Mutating a nanobody against a Telluria response regulator

A tyrosine on a strand of this response regulator, from the Telluria group of bacteria, offers a binder both an aromatic ring to lean against and a backbone to hydrogen-bond with. The starting nanobody was modelled right beside it.

Target sequence: METKSPWIAVVDDDAAICRALVRLLRSAGLSARAFPGGAAFLQAISEQHPCCVILDVHMPELTGLDVQARLATLAPEMGVILISGHPKPQEQFRALHQLPLAYLQKPVNDQLLLDAIAQVYPQGLLS

Starting nanobody: DVQLQASGGGSVQAGGSLRLSCVASQNISENFPMGWYRQVPGSQRERVALILLELSDYAGSVEGRFTISRDNAKNSIYLQMNNLKPEDSAVYYCRAGFRRGYWGQGTQVTVSS

Backbone model:
């Protein structure tokens, strides 16, 4: 199916983080939508997939790693960028079926985030 | 695009050692995973080793025998392969990034009895 308007999902239970990241992405010319948790995000993608998702690792109920594991089956082409307040990935990383695009420490470095997105975003839409 | 160049393959007797190198054409941040994969003809590529920040992970079949390392100053990762076995014979590929990642050209490793 052709994507007419590629978009990026931001999934974090901290509304301030969601607002900051959506602003950053939009200032870079990217379409972005925020979700307050993994369940809301997983429900939303049943209709339309983003090209990638920025996932907070530490969320209640479904962690970012839990969501990523489900995406490996539900939407294996979707890029996943993990963000975390911890500088080092946890041992749970070994259980992933697919690698994330990147693991970024909060506060999220703008250029590293954009570089990770560029690996999957349709060419010609990033400069 | 980042270009990846894998090298260091060759033929050795079982029990021997080889060191594979993978050089990237430009710096790749430690925040992006890099790794080694191998493939025997007719099979899917399998992940052998992975490095992401300070975390390294290995397939069970090579744990304790293989070591992945990264030298950011040289834009390189390495795979030190010790106590090689005939079943380690394969084409080895390096990868930067994710599912759509950057693949290096393969380097053949052949381990004879």
């Amino acid at each position: 199916m052709e994507t007419k308007s590629p978009w990026i999902a931001v999934v974090d239970d901290d509304a301030a983080i969601c607002r900051a990241l959506v602003r950053l992405l939009r200032s870079a010319g990217l379409s972005a939508r925020a979700f307050p948790g993994g369940a809301a995000f997983l429900q939303a993608i049943s209709e339309q997939h983003p090209c990638c998702v920025i996932l907070d690792v530490h969320m209640p109920e479904l962690t970012g790693l839990d969501v990523q594991a489900r995406l490996a089956t539900l939407a294996p082409e979707m890029g996943v960028i993990l963000i975390s307040g911890h500088p080092k990935p946890q041992e749970q990383f070994r259980a992933l079926h697919q690698l994330p695009l990147a693991y970024l420490q909060k506060p999220v470095n703008d250029q590293l985030l954009l570089d990770a997105i560029a690996q999957v975003y349709p060419q010609g839409l990033l400069s | 695009d980042v270009q990846l160049q894998a090298s260091g393959g060759g033929s050795v007797q079982a029990g021997g050692s080889l060191r594979l190198s993978c050089v990237a054409s430009q710096n790749i941040s430690e925040n992006f995973p890099m790794g080694w994969y191998r493939q025997v003809p007719g099979s899917q590529r399998e992940r052998v080793a992975l490095i992401l920040l300070e975390l390294s992970d290995y397939a069970g079949s090579v744990e304790g025998r293989f070591t992945i390392s990264r030298d950011n100053a040289k834009n390189s990762i390495y795979l030190q392969m010790n106590n090689l076995k005939p079943e380690d014979s394969a084409v080895y590929y390096c990868r930067a990034g994710f599912r759509r990642g950057y693949w290096g050209q393969g380097t053949q490793v052949t381990v004879s009895s």

Every verdict on binding here came from assessing predicted structures, so neither structures nor outcomes were measured. Residues are numbered sequentially along each chain, not by an antibody scheme.

That tyrosine was Y103, and the binder's N31, in CDR1, paired with its backbone. The binder's F32 lay between the target's strand and the helix carrying A116 and Q119. CDR2 set leucines against target P89, F93 and Y103, while CDR3 reached target L101 and E77. A script made each new design from the best so far, called the parent.

With S29P/F32L/G97A, predicted affinity fell sharply. In the parent, binder F32 had rested against target A102, D115, A116 and Q119, while S29 and G97 had only grazed the target. The mutant had no reliable pose, so the loss could not be traced to any one mutation.

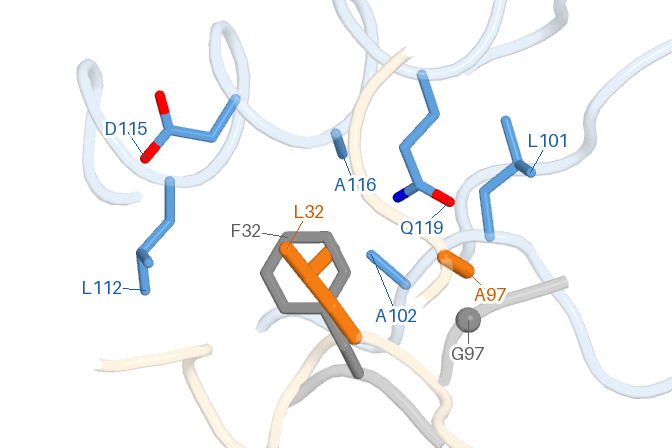
F32L and G97A near target L101, A102, A116 and Q119, with old side chains gray, new ones orange and target residues blue. Each close-up shows one of several predicted models, with close polar atoms joined by dashes; the discussion ignores those that don't recur across predictions.

S29F came out behind in the prediction. The serine had brushed target L112, but the phenylalanine found no lasting partner. Binder N31 lost a hydrogen bond to target Y103, and binder L52 slid from target P89 and Y103 toward L99 and P100, suggesting that the bulk disturbed the nearby fit.

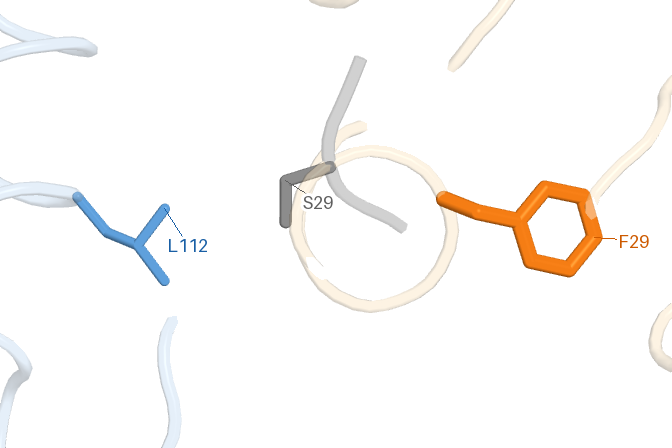
S29F beside target L112.

L52I/R99Y was strongly disfavored by the calculation. Binder L52 had nestled among target P89, F93 and Y103, and binder R99 had hydrogen-bonded to the backbone of target P76 and M78. The model could not place the mutant with confidence, leaving its contacts unknown.

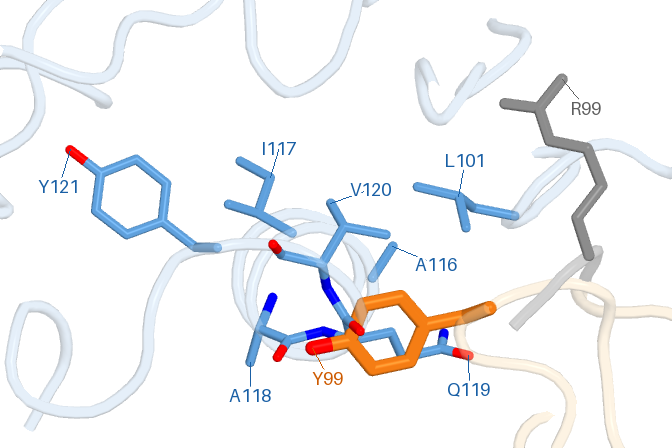
R99Y laid onto the parent's pose, with target L101, A116, Q119 and Y121.

R99T left predicted affinity about level. The short threonine gave up the arginine's hold on target P76, E77 and M78, and some nonpolar contact vanished elsewhere. Those hydrogen bonds were apparently worth little, perhaps because water could replace them.

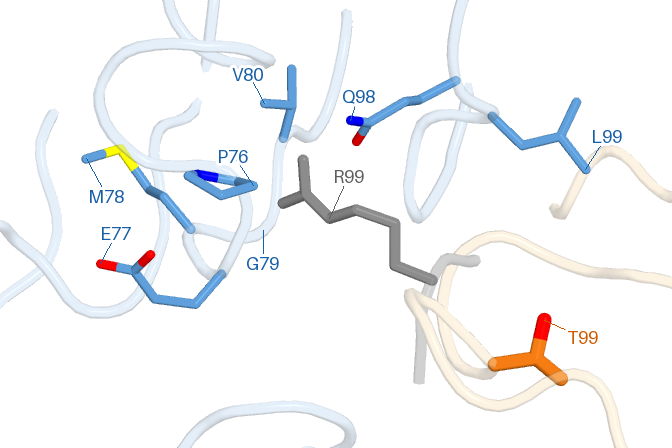
R99T with target P76, E77 and M78.

F32Y/E54Q/D57E made the nanobody less likely to bind, by the model. Binder Y32 hydrogen-bonded to the backbone of target L112 but left D115 and Q119. Binder Q54 traded a salt bridge with target K88 for a hydrogen bond to the P89 backbone, and binder E57 lost the bridge to target R94. The new bonds may not have repaid the lost charge pairs.

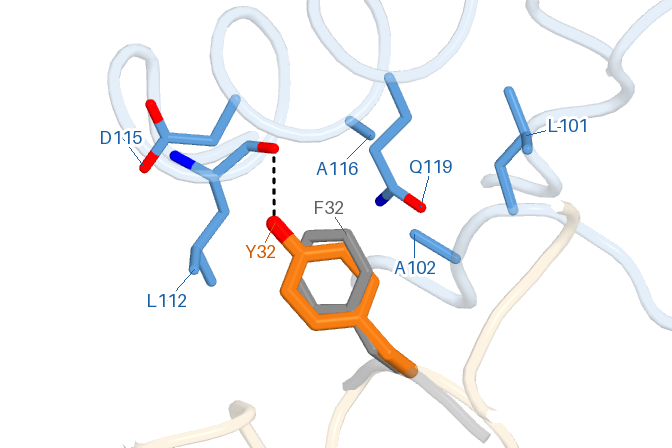
F32Y among target A102, L112, D115, A116 and Q119.

For N31R/L52I, the result was a steep fall in predicted affinity. No dependable pose emerged. A long arginine may have suited the backbone of target Y103 less well than the compact asparagine, though the accompanying isoleucine clouded that reading.

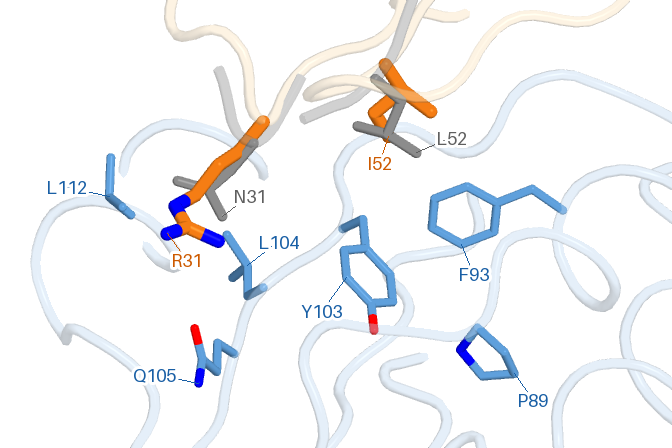
N31R and L52I with target P89, F93, Y103 and L104.

R95Y/R99L finished roughly even with the parent in the prediction. The binder shifted, its Y95 skimming target Q119 and its L99 leaving the target's E77 loop to meet D115 and pair with the Q119 backbone. Contacts with target L99 and P89 were lost, so gains and losses plausibly cancelled.

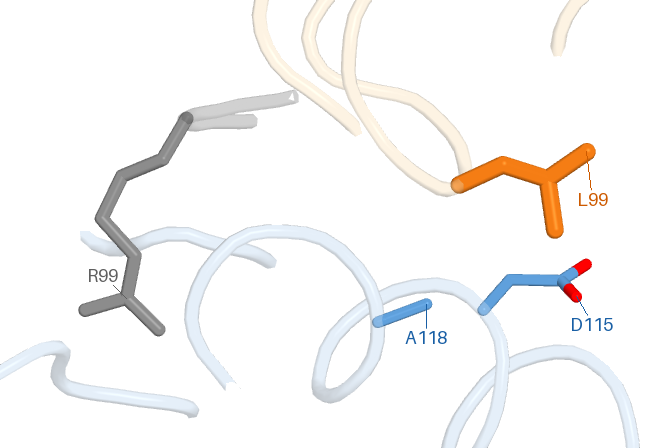
R99L near target D115 and A118, with the old binder laid onto the new pose.

L52I on its own was expected to reduce affinity. The pose moved, and the isoleucine touched target A102 in place of P89, F93 and Y103. Isoleucine matches leucine in size but branches nearer the backbone, so shape probably mattered. The milder loss here implied that R99Y and N31R had each added harm alongside it.

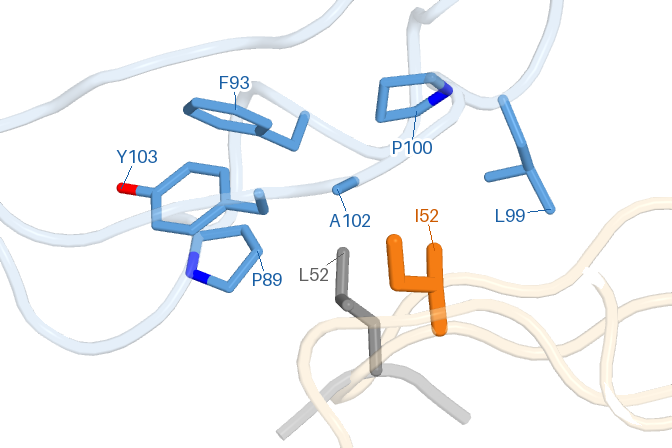
L52I with target P89, F93, A102 and Y103.

N31W/L52Y landed far behind in the prediction, without a trustworthy pose. Both binder positions had bordered target Y103, and large aromatic rings may have been too much for that space.

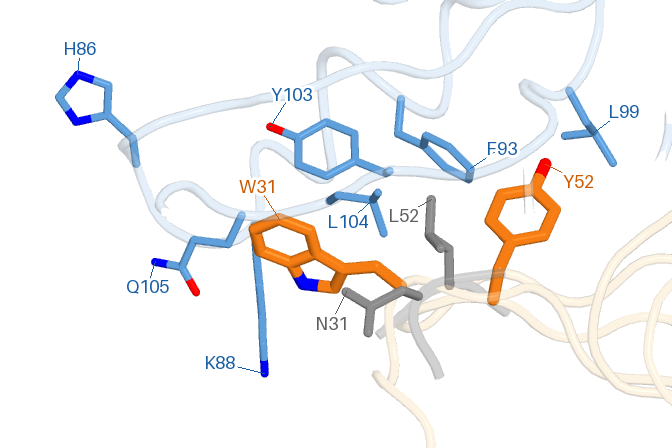
N31W and L52Y near target K88, F93, Y103 and L104.

R100W made little difference to computed affinity. The arginine had only skirted target Q119 and V120, whereas the tryptophan lay against P122 and Q123. However, the binder shifted and shed contacts with target P76 and P89, possibly offsetting the gain. The starting nanobody was still the parent.

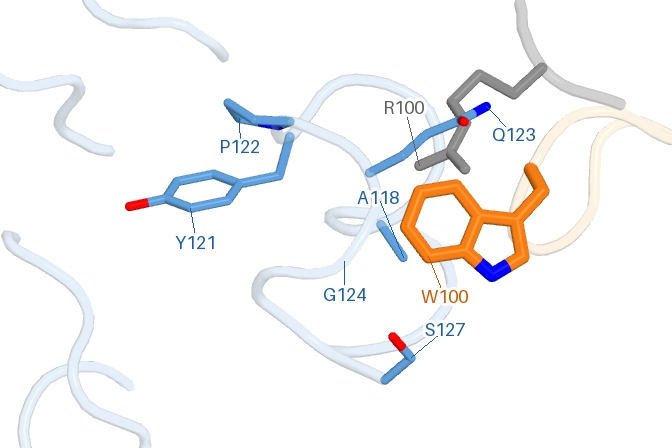
R100W near target Y121, P122 and Q123, with the old binder laid onto the new pose.

With P33Q/S56W, predicted affinity rose, and this design became the parent. The proline had simply touched target L99. In a shifted pose, binder Q33 paired backbone to backbone with target L101 and hydrogen-bonded to the P100 backbone. Proline lacks a backbone NH, so replacing it may have enabled this pairing. Binder W56 leaned on target R94 where the serine's backbone had made a hydrogen bond, and neither mutation was tested alone.

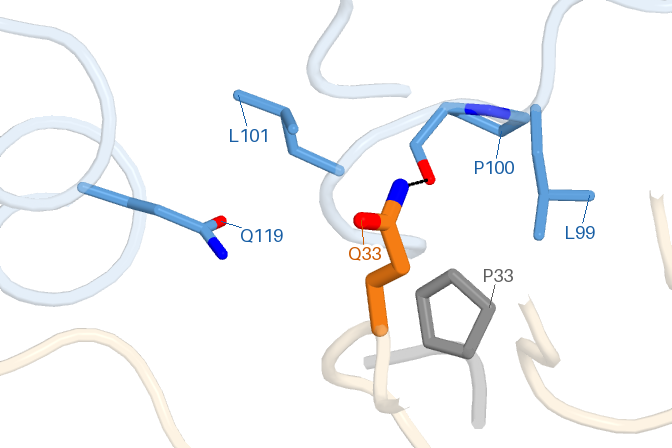
P33Q with target L99, P100 and L101.

L52A made binding much less likely, by the model, and left no credible pose. In the new parent the leucine had covered target L99, P100 and A102, a nonpolar patch that alanine was presumably too short to fill.

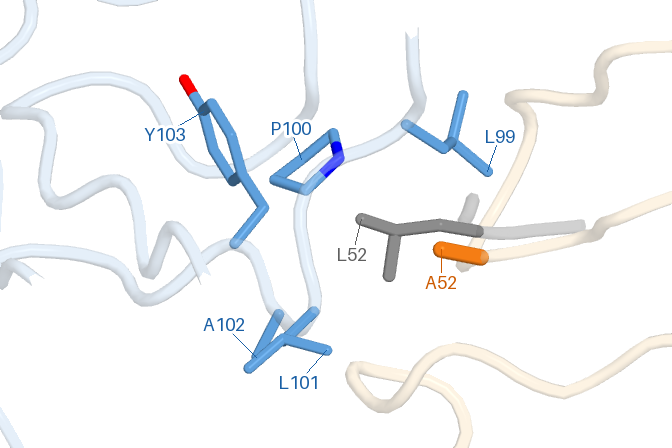
L52A with target L99, P100, A102 and Y103.

L55R was disfavored by the calculation. The arginine kept the leucine's contacts with target F93, R94 and L99 but lost P89, while binder L50 and W56 came away from target L99 and R94, respectively. A positive charge on a greasy patch beside target R94 was probably a poor match.

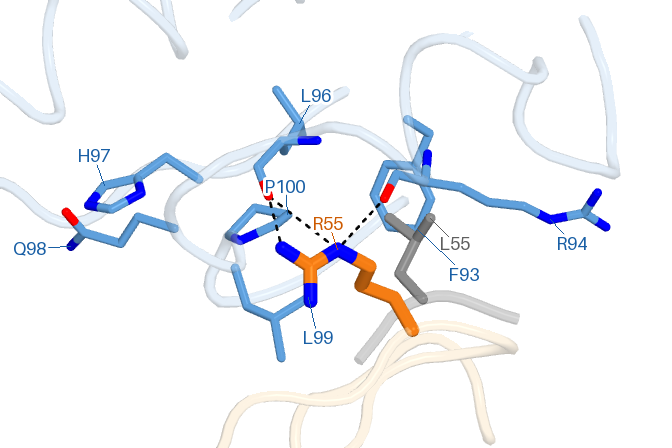
L55R with target F93, R94 and L99.

R95Q came out ahead in the prediction and was carried forward. The arginine had only brushed target Q119, and the glutamine made no steady contact. Binder F32 gained contact with target Q119 as binder L55 lost target R94. These contacts did not clearly explain the gain, which may have been indirect.

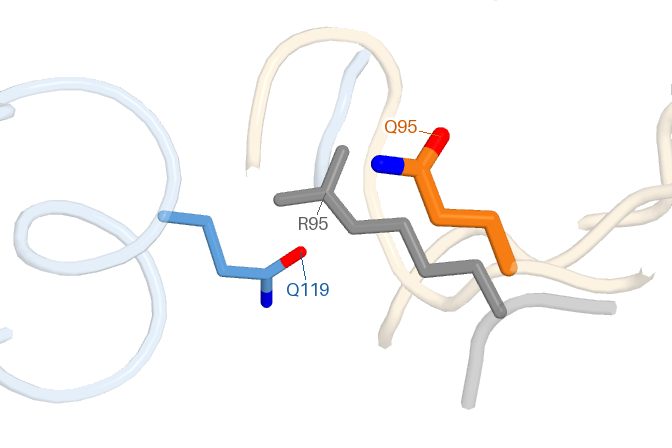
R95Q near target Q119.

F32Y/E54Q held predicted affinity about steady and was not kept. Binder Y32 again bonded to the target's L112 backbone and left D115 and Q119. Binder Q54 lost the salt bridge but stayed against target K88 and bonded to the P89 backbone. This hinted that D57E had been costly in the earlier triple mutant, although the parents differed.

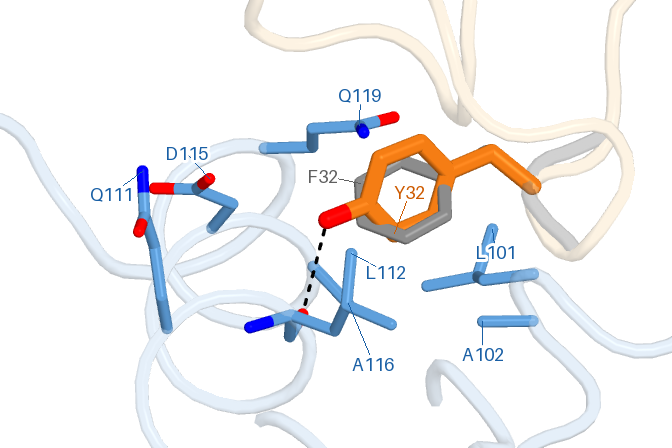
F32Y with target A102, L112, A116 and Q119.

F32V/W56T/F98G was strongly favored by the calculation and became the parent. Every side chain shrank: binder V32 kept only target A116 and Q119, while T56 and G98 just grazed target L99 and L101, respectively. Elsewhere, the backbones of binder N27 and S29 gained hydrogen bonds to target Q119, and binder R100 settled against target Y121. Removing bulk seemingly let the loops fit more closely, though no single mutation could be credited.

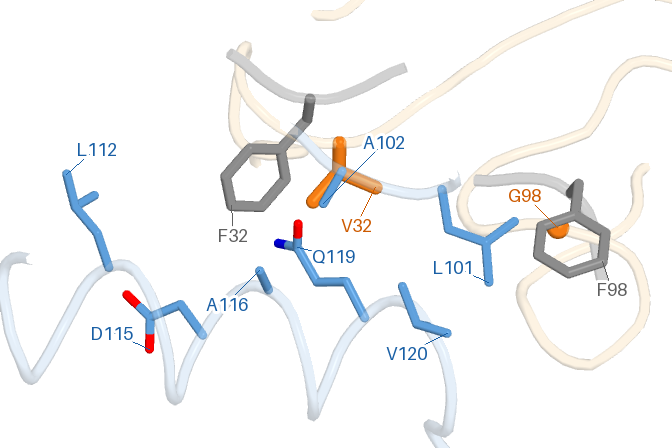
F32V and F98G with target L101, A116 and Q119.

R100F/G101Y was expected to reduce affinity greatly. The arginine had lain along target Y121 and hydrogen-bonded to S127 and the L125 backbone, bonds a phenylalanine side chain cannot make, and the new ring scarcely reached the target. Binder Y101 met target V120, Y121 and P122, but binder I28 lost target Q119. The added aromatic contact apparently did not compensate.

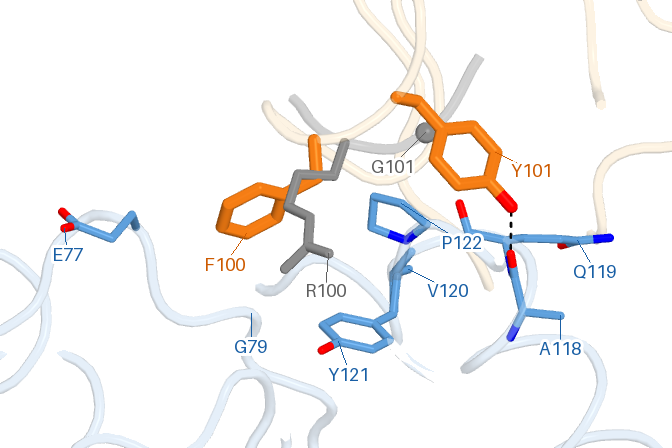
R100F and G101Y with target E77, V120, Y121 and P122.

The best design overall carried F32V/P33Q/S56T/R95Q/F98G. It came out far ahead of the start in the prediction, with a confidently modelled interface.

Final nanobody: DVQLQASGGGSVQAGGSLRLSCVASQNISENVQMGWYRQVPGSQRERVALILLELTDYAGSVEGRFTISRDNAKNSIYLQMNNLKPEDSAVYYCQAGGRRGYWGQGTQVTVSS

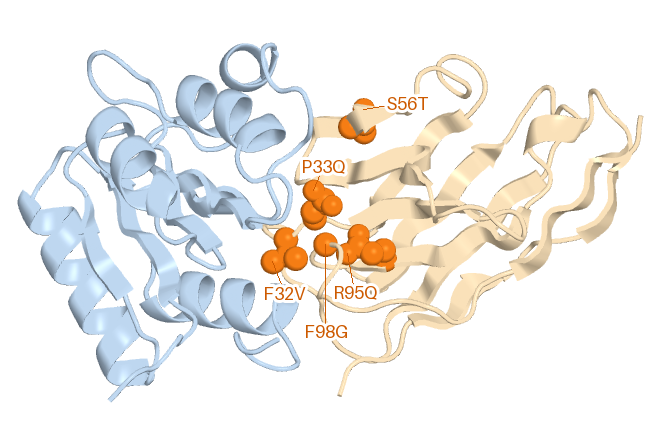
The final complex, with the target pale blue, the binder pale orange and side chains that differ from the start as orange spheres.

Against this target, the predictions favored a binder that hydrogen-bonded to the backbone from target L99 to Y103, using asparagine at binder position 31 and glutamine at 33. Target Q119 was another anchor, met by the backbone of binder N27 and S29 and by binder I28, V32 and Y102. Leucines at binder 52 and 55 suited the nonpolar surface of target F93, L99, P100 and A102, and arginine at binder 100 suited the target's tail. Small residues at binder 32, 56 and 98 were favored as a set, and glutamine was preferred over arginine at 95.

The calculation disfavored shortening or reshaping binder L52, putting arginine at 55 and placing phenylalanine at 29. Bulky residues at binder 31 and aromatics at 100 and 101 also fared poorly in the prediction, though they were only tried in combination.